# Reading a nanobody interface with a Clostridium transcriptional regulator

The starting design is a 125-residue nanobody modelled against a two-component transcriptional regulator from Clostridium.

Target sequence: MVVERVDESIIEDEVWKYKNIKIDFSTYTFWVDDIGDELTHLNIELLKLFLSSKGKVLTREIIKERIWGEERLINDRNVDFQVWLLRKKLGLTKSELISIRSVGYKLNLRVQ

Starting nanobody: QVQLQESGGGLVQAGGSLRLSCAASGRTSNILTRGWFRKAPGKEREFVAAIALEDGITYYADSVKGRFAFSRDNAKNTVYLQMNSLKPEDTAVYYCVAWVLVRGSSGRPVLKQYWGQGTQVTVSS

The two are predicted to dock like this:
């Protein structure tokens, strides 16, 4: 069992927990309080990318390359839409999944 | 709770057109966005198109941009996907989706998604 902490988040046995959010990466499911739902493969990969980046700013170009690869079958508006969806589905605040105007996004998980 | 009913799928020759419809019923007042995904055999579900209902801004996957057009009829709680210049690689089951704002016990707003049952689109060469 490997436990790695990123701020107050924990990944253990393919389960990520942060405050009242729980995600099971093996089943593509999440819960916020009593609300459970599914995540798409895109949602999961995008979240993993932000988690692995440890709070660094990810430009839209980096996000496109890492999620969709070198051929980049997606534009900036679609990146913005997918980030918006992820934030809203998990109930993350704009102070947690932060938009950096004209650059990209960063994930800053808070202790409180 | 939201129920979604798709229609309009079928078999069409390459270069042809189809119009998909998705009617929403139930508790529709908190729907923030409507969209379409598709799943081809052996592939994962792929985003196709969406519309944010507040401002009407539409989003398209690059593979369909310029060929597919999203529209809506608010009186009927229905969204449409006009699919033109269809190609064999567009063959898939198309699912409509609604993203609905809900609140859990903590009061934190989250977006829950509801899916239709899917409609088959087959594009033959």
């Amino acid at each position: 069992m490997v436990v790695e902490r990123v701020d107050e988040s924990i990944i253990e046995d393919e389960v990520w927990k942060y405050k009242n959010i729980k995600i099971d990466f093996s089943t593509y499911t999440f819960w916020v309080d009593d609300i459970g739902d599914e995540l798409t493969h895109l949602n999961i990969e995008l979240l993993k990318l932000f988690l692995s980046s440890k709070g660094k700013v990810l430009t839209r170009e980096i996000i496109k390359e890492r999620i969709w690869g070198e051929e980049r079958l997606i534009n900036d508006r679609n990146v913005d839409f997918q980030v918006w969806l992820l934030r809203k589905k998990l109930g993350l605040t704009k102070s947690e999944l932060i938009s950096i105007r004209s650059v990209g996004y960063k994930l800053n998980l808070r202790v409180q | 709770q939201v129920q979604l009913q798709e229609s309009g799928g079928g078999l069409v020759q390459a270069g042809g057109s189809l119009r998909l419809s998705c009617a929403a019923s139930g508790r529709t007042s908190n729907i923030l966005t409507r969209g379409w995904f598709r799943k081809a055999p052996g592939k994962e579900r792929e985003f196709v198109a969406a519309i944010a209902l507040e401002d009407g801004i539409t989003y398209y996957a690059d593979s369909v941009k310029g060929r597919f057009a999203f529209s809506r009829d608010n009186a009927k709680n229905t969204v449409y996907l006009q699919m033109n210049s269809l190609k064999p690689e567009d063959t898939a089951v198309y699912y409509c989706v609604a993203w609905v704002l809900v609140r859990g016990s903590s009061g934190r707003p989250v977006l829950k998604q509801y899916w239709g049952q899917g409609t088959q689109v087959t594009v033959s060469s």

Residues are numbered sequentially along each chain, without an antibody numbering scheme. Nothing here was measured: the structures and binding effects are all computational predictions.

The nanobody covers two main patches. Its T33, F47, A50, Y59 and W99 gather around a helical face bearing the target's R77, F81, W84 and L85. Its long CDR3 loop also follows the target's acidic stretch from V32 to E38 and reaches the target's K88 and K89.

Each mutant is compared with the parent, meaning the best design so far. Replacements are always in the nanobody.

## CDR3 and the acidic turn

Is G104T a neutral change as far as binding goes?

Prediction: No, it is highly beneficial. Glycine only grazes the target, whereas threonine rests against target V32, D33 and I35 and hydrogen-bonds to D33. Its methyl and hydroxyl groups seem well matched to this partly greasy, partly acidic spot, even though the binder's S106 gives up some hydrogen bonding. This mutant becomes the parent.

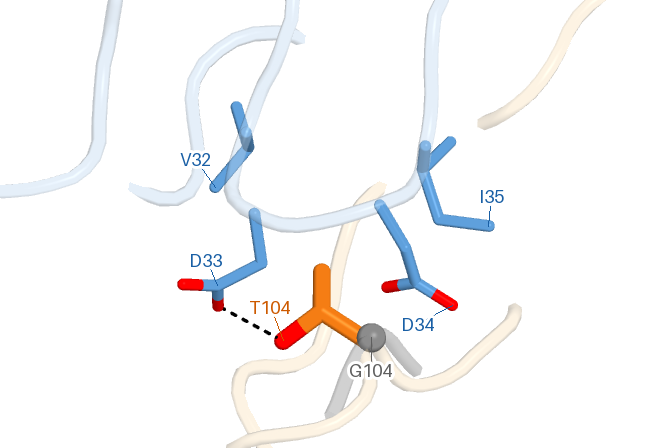
G104T beside target V32, D33, D34 and I35, with the old side chain in gray, the new one in orange and target residues in blue. Each close-up shows one of several predicted models, with close polar atoms joined by dashes; the text goes by what most predictions agree on, which may be fewer bonds.

What happens to binding when the nanobody carries S105N?

Prediction: It probably stays level, so the parent is kept. Asparagine loses serine's side-chain hydrogen bond to target D34 but retains the backbone bond and the packing, which suggests that the hydroxyl is dispensable.

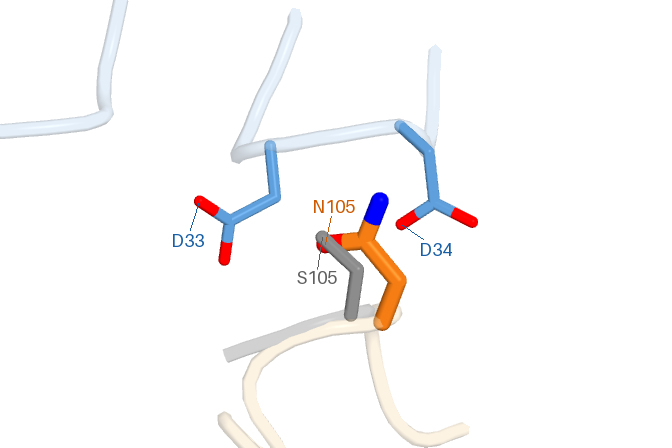
S105N near target D33 and D34.

What would you expect S106K to do to binding strength, if anything?

Prediction: Probably nothing. A hydrogen bond to target D33 gives way to packing and a salt bridge, while the binder's V102 loses touch with target I35. Pairing charges means shedding water, which may cancel the benefit. Serine stays.

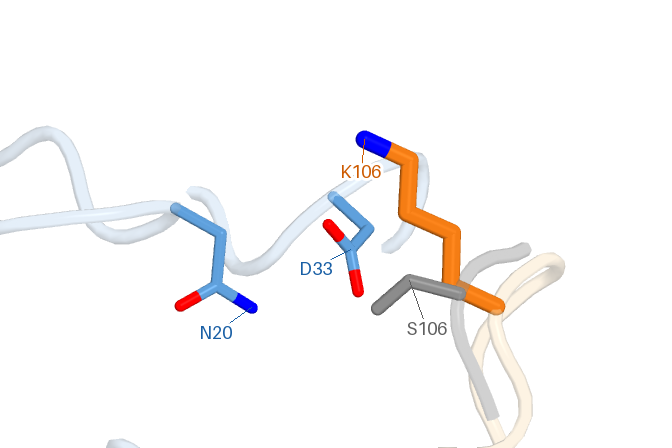
S106K near target N20 and D33.

True or false: S105G + S106T + L111Q makes the nanobody a weaker binder.

Prediction: True, much weaker, and the mutant is dropped. No reliable bound arrangement emerges, so its contacts are unknown. In the parent, the serines hydrogen-bond to target D34 and D33, while L111 lies against target W84, K88 and K89 and pairs backbones with K88. Polar glutamine may suit that site poorly, but any of the replacements could contribute.

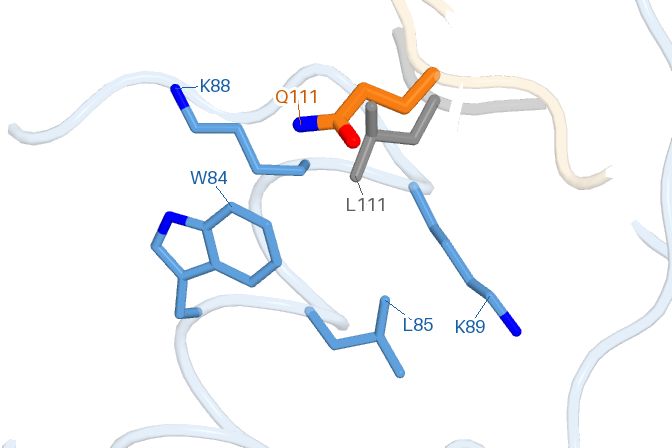
L111Q with target W84, L85, K88 and K89.

Is R108T neutral for binding?

Prediction: No, it is beneficial. Arginine touches target G91 and hydrogen-bonds to its backbone. Threonine instead bonds to target N20 and nestles against V32. A short side chain has less freedom to lose on binding and may hold the loop more neatly beside the turn. R108T joins G104T in the parent.

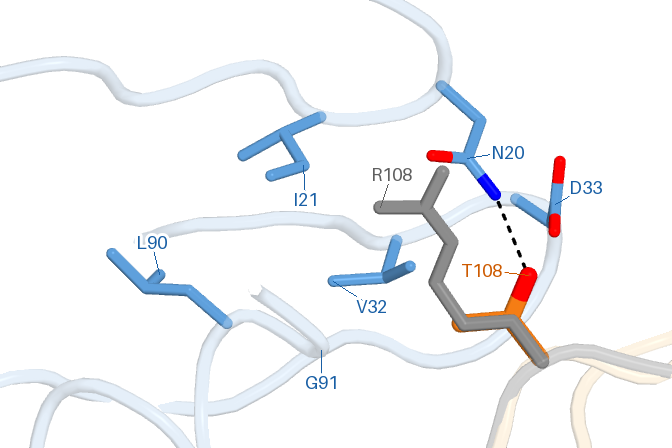
R108T among target N20, V32, D33 and G91.

How does binding respond when the nanobody carries S105I?

Prediction: It probably holds steady. Isoleucine exchanges the side-chain hydrogen bond to target D34 for packing against D33 and D34. The backbone bond, which needs no particular side chain, again survives. The parent is unchanged.

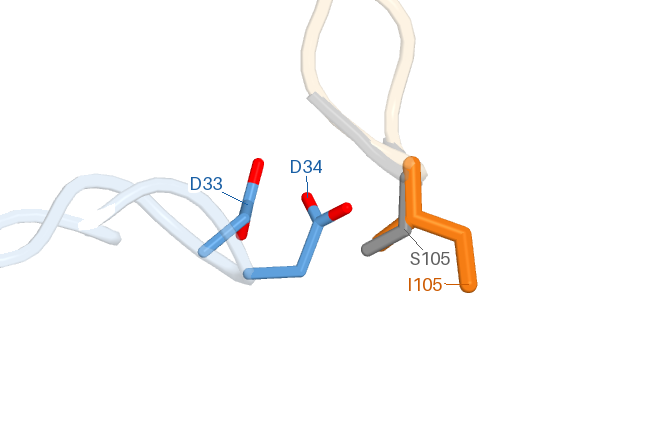
S105I beside target D33 and D34.

What, if anything, should V102I do to the strength of binding?

Prediction: Probably nothing, and valine is retained. Either side chain touches target I35, so the extra carbon finds no new partner. Meanwhile, the binder's V110 loses its own contact with that residue.

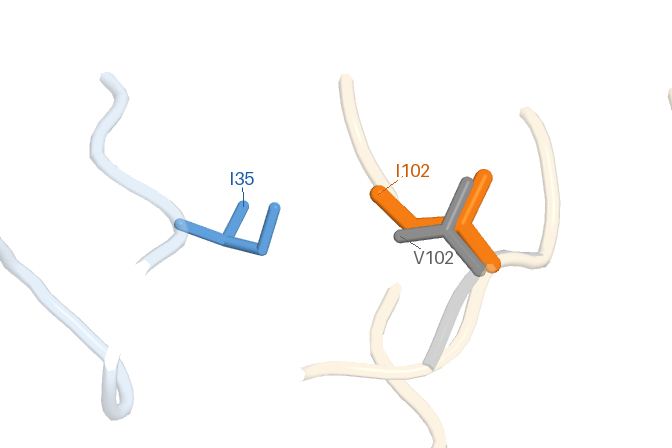
V102I next to target I35.

True or false: T104L + S105M + L111Q weakens binding.

Prediction: True, by a wide margin, so the parent stands. The mutant cannot be placed on the target with confidence. Its replacements remove the hydroxyls that bond to target D33 and D34, along with the leucine beside target W84, K88 and K89. Both mutants containing L111Q fare badly, which casts suspicion on it without isolating it.

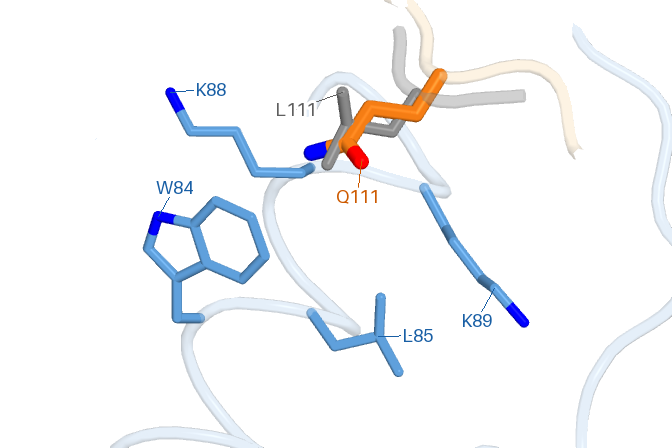
L111Q near target W84, L85, K88 and K89.

Is T104I a neutral replacement?

Prediction: No, it is severely detrimental. Isoleucine branches like threonine and still meets target V32, D33 and I35, but its side chain cannot hydrogen-bond to D33. The binder's S106 also loses its bond to that aspartate, and T108 lets go of target N20 and V32. The hydroxyl at 104 therefore appears to organize the surrounding loop. Threonine stays.

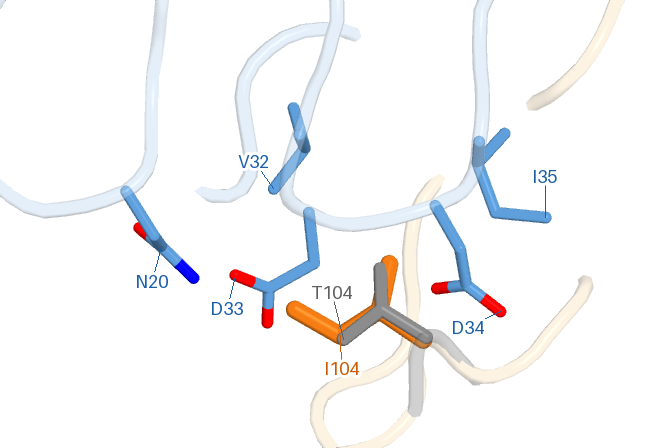
T104I among target N20, V32, D33, D34 and I35.

## CDR1, CDR2 and the aromatic helix face

What happens to binding with Y59M?

Prediction: It probably deteriorates, and the mutant is set aside. Tyrosine lies against target R77 and F81, while methionine contacts N78 and F81. The binder's D62 also loses a hydrogen bond to the backbone of target I74. A flexible chain may be a poor substitute for a flat ring here.

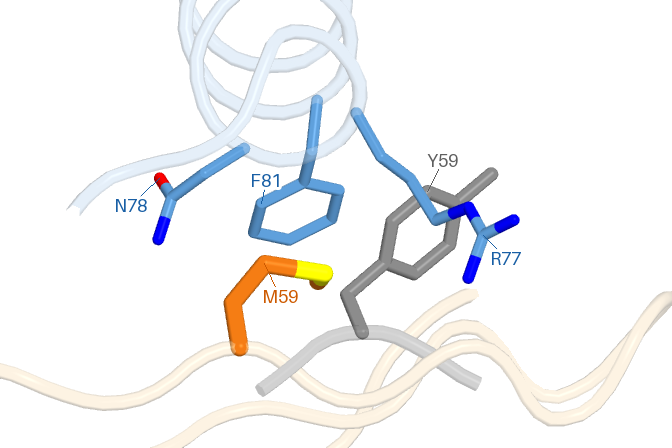
Y59M beside target R77, N78 and F81.

What would you expect Y59W to do to binding strength?

Prediction: Probably weaken it. Tryptophan touches target R77 and F81 just as tyrosine does, so the contacts do not explain the loss. Aromatic character alone seems insufficient, and the parent keeps Y59.

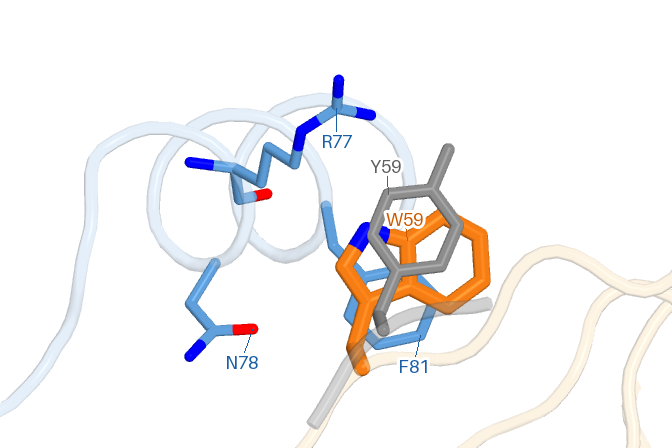
Y59W beside target R77, N78 and F81.

True or false: T33V makes the nanobody bind more weakly.

Prediction: False; binding barely shifts. In this parent, threonine touches target F81. Valine reaches W84 as well, but the binder's W99 loses contact with target F81, possibly evening out the exchange. The parent stays as it is.

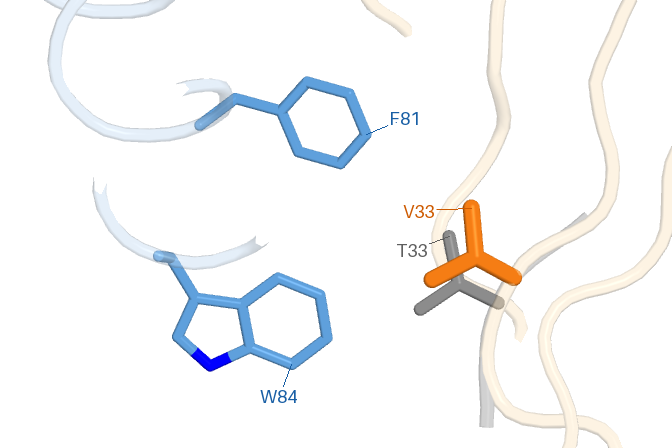
T33V against target F81 and W84.

Is A50P neutral as far as binding goes?

Prediction: No, it is detrimental. Proline keeps alanine's contact with target F81, but the binder's T33 and Y59 both lose theirs. Elsewhere, binder L53 meets target W84, and Q113 takes over from L111 in packing against target K89. Proline's constrained backbone may distort the cluster around F81, and it is not adopted.

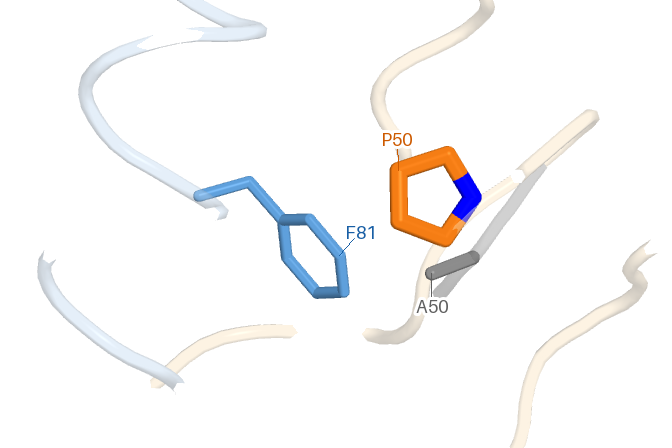
A50P next to target F81.

## Across the turn and the helix

What becomes of binding when the nanobody carries S105Y?

Prediction: It probably stays level. Tyrosine leans on target D33 and D34, losing serine's side-chain hydrogen bond while preserving the backbone one. Serine is kept, though this position apparently has room for very different shapes.

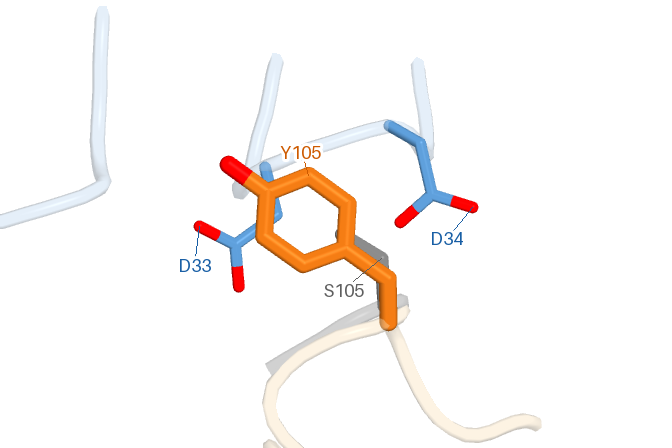
S105Y beside target D33 and D34.

What would you expect from T33V + A52K + V110I, if anything?

Prediction: Probably stronger binding, and all three replacements enter the parent. V33 adds target W84 to its contact with F81. A52 had no lasting partner, but K52 reaches both rings, plausibly because lysine's long chain and positive charge suit aromatic faces. I110 keeps valine's contacts with target V32 and I35.

Nearby, the binder's W99 trades target F81 for K89, and L111 parts from target W84. T33V was neutral alone, so the gain probably needs at least one of the other replacements, but their shares cannot be separated.

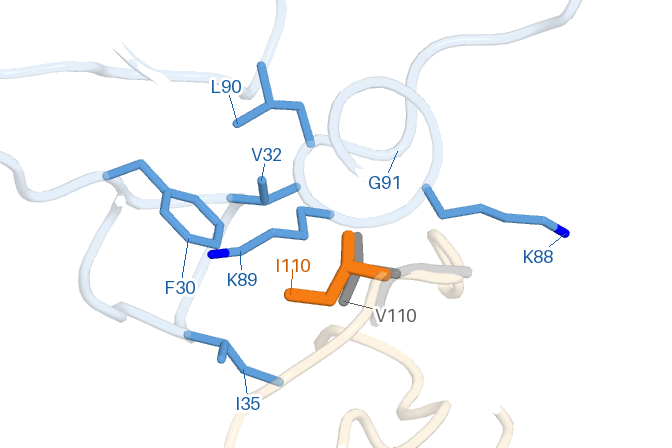
V110I among target F30, V32, I35, K88 and K89.

True or false: A50V weakens binding to the target.

Prediction: False; there is little change. Valine touches target F81 as alanine does. The binder's F47 loses that ring, while I110 gains target K89 and L111 regains target W84. Packing seems merely redistributed, and alanine stays.

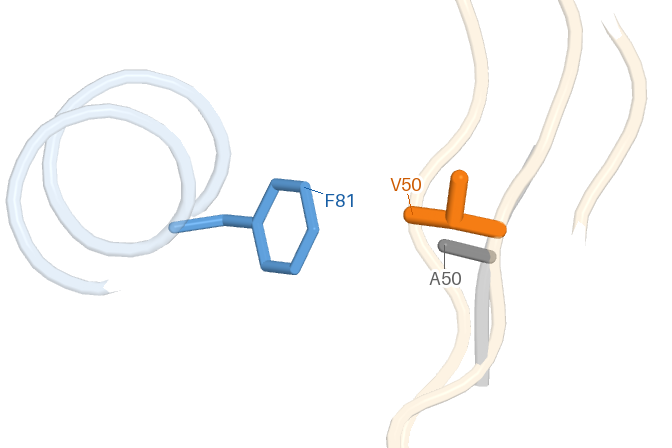
A50V next to target F81.

Is S106Q + T108A + Q113R a neutral combination?

Prediction: No, it is detrimental. Q106 touches target D33 without serine's hydrogen bond, and A108 gives up threonine's bond to target N20 and its snug contact with V32. R113 keeps the backbone bond to target D37 but loses glutamine's bonds to the E38 backbone and K89, placing a positive charge near that lysine. Although binder L111 regains target W84, lost bonds and repulsion could each contribute to the decline. None of these replacements is kept.

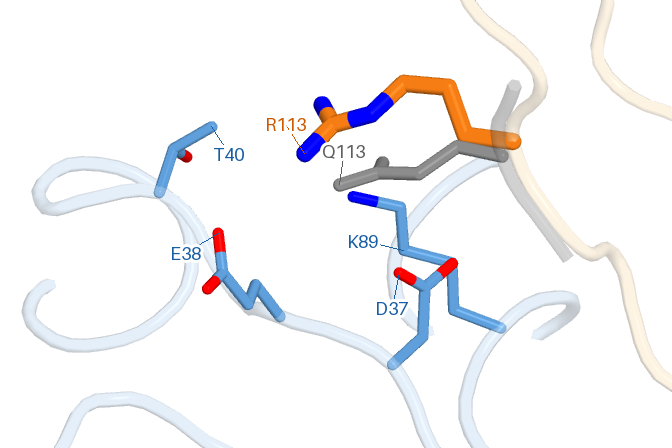
Q113R near target D37, E38, T40 and K89.

What happens to binding when the nanobody carries T104F?

Prediction: It probably deteriorates sharply, so the parent is retained. Of threonine's partners, phenylalanine keeps only target I35, losing V32 and the hydrogen-bonded D33. The binder's S105 also detaches from target D34. The ring may be prying the loop off the turn, and added packing by I110 on target F30 and K89 and by L111 on target W84 does not compensate.

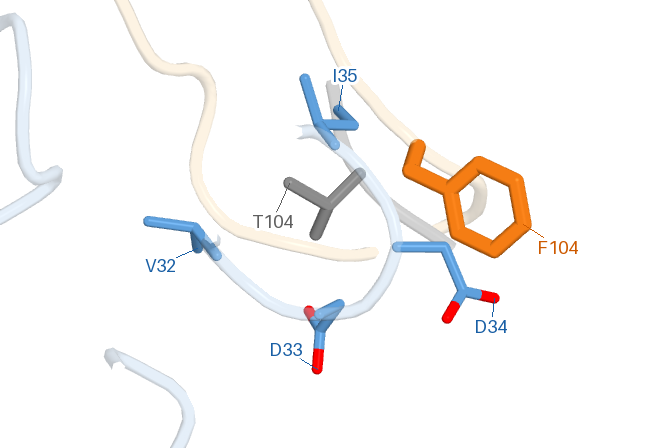
T104F beside target V32, D33, D34 and I35.

## The whole interface

The best design overall is T33V + A52K + G104T + R108T + V110I. It is predicted to bind far better than the starting nanobody, and its interface is modelled with confidence.

Final nanobody: QVQLQESGGGLVQAGGSLRLSCAASGRTSNILVRGWFRKAPGKEREFVAAIKLEDGITYYADSVKGRFAFSRDNAKNTVYLQMNSLKPEDTAVYYCVAWVLVRTSSGTPILKQYWGQGTQVTVSS

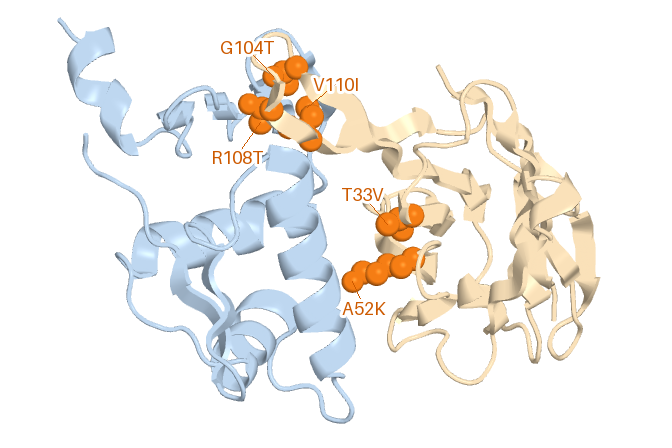
The final complex, with the target in pale blue, the nanobody in pale orange and side chains that differ from the start as orange spheres.

At the target's acidic turn, the predictions favor compact side chains that both pack and hydrogen-bond. Threonine at binder position 104 is the clearest case, doing far better than glycine, isoleucine or phenylalanine. Threonine is also preferred to arginine at 108, where it meets target N20 and V32. Position 105 appears to work through its backbone and tolerates varied side chains, while a salt bridge from 106 brings no predicted gain.

Around target F81 and W84, the predictions favor tyrosine at binder position 59 over methionine or tryptophan, and alanine or valine at 50 over proline. The binder's V33 and K52 are supported as part of a package with I110, which sits against target V32 and I35.

Near target K88 and K89, the favored design keeps a hydrophobic leucine at 111 and an uncharged, hydrogen-bonding glutamine at 113, although both were replaced only in combinations. The predictions thus suggest caution with a polar residue at 111 or a positive charge at 113, and argue most firmly against trading the hydroxyl at 104 for hydrophobic bulk.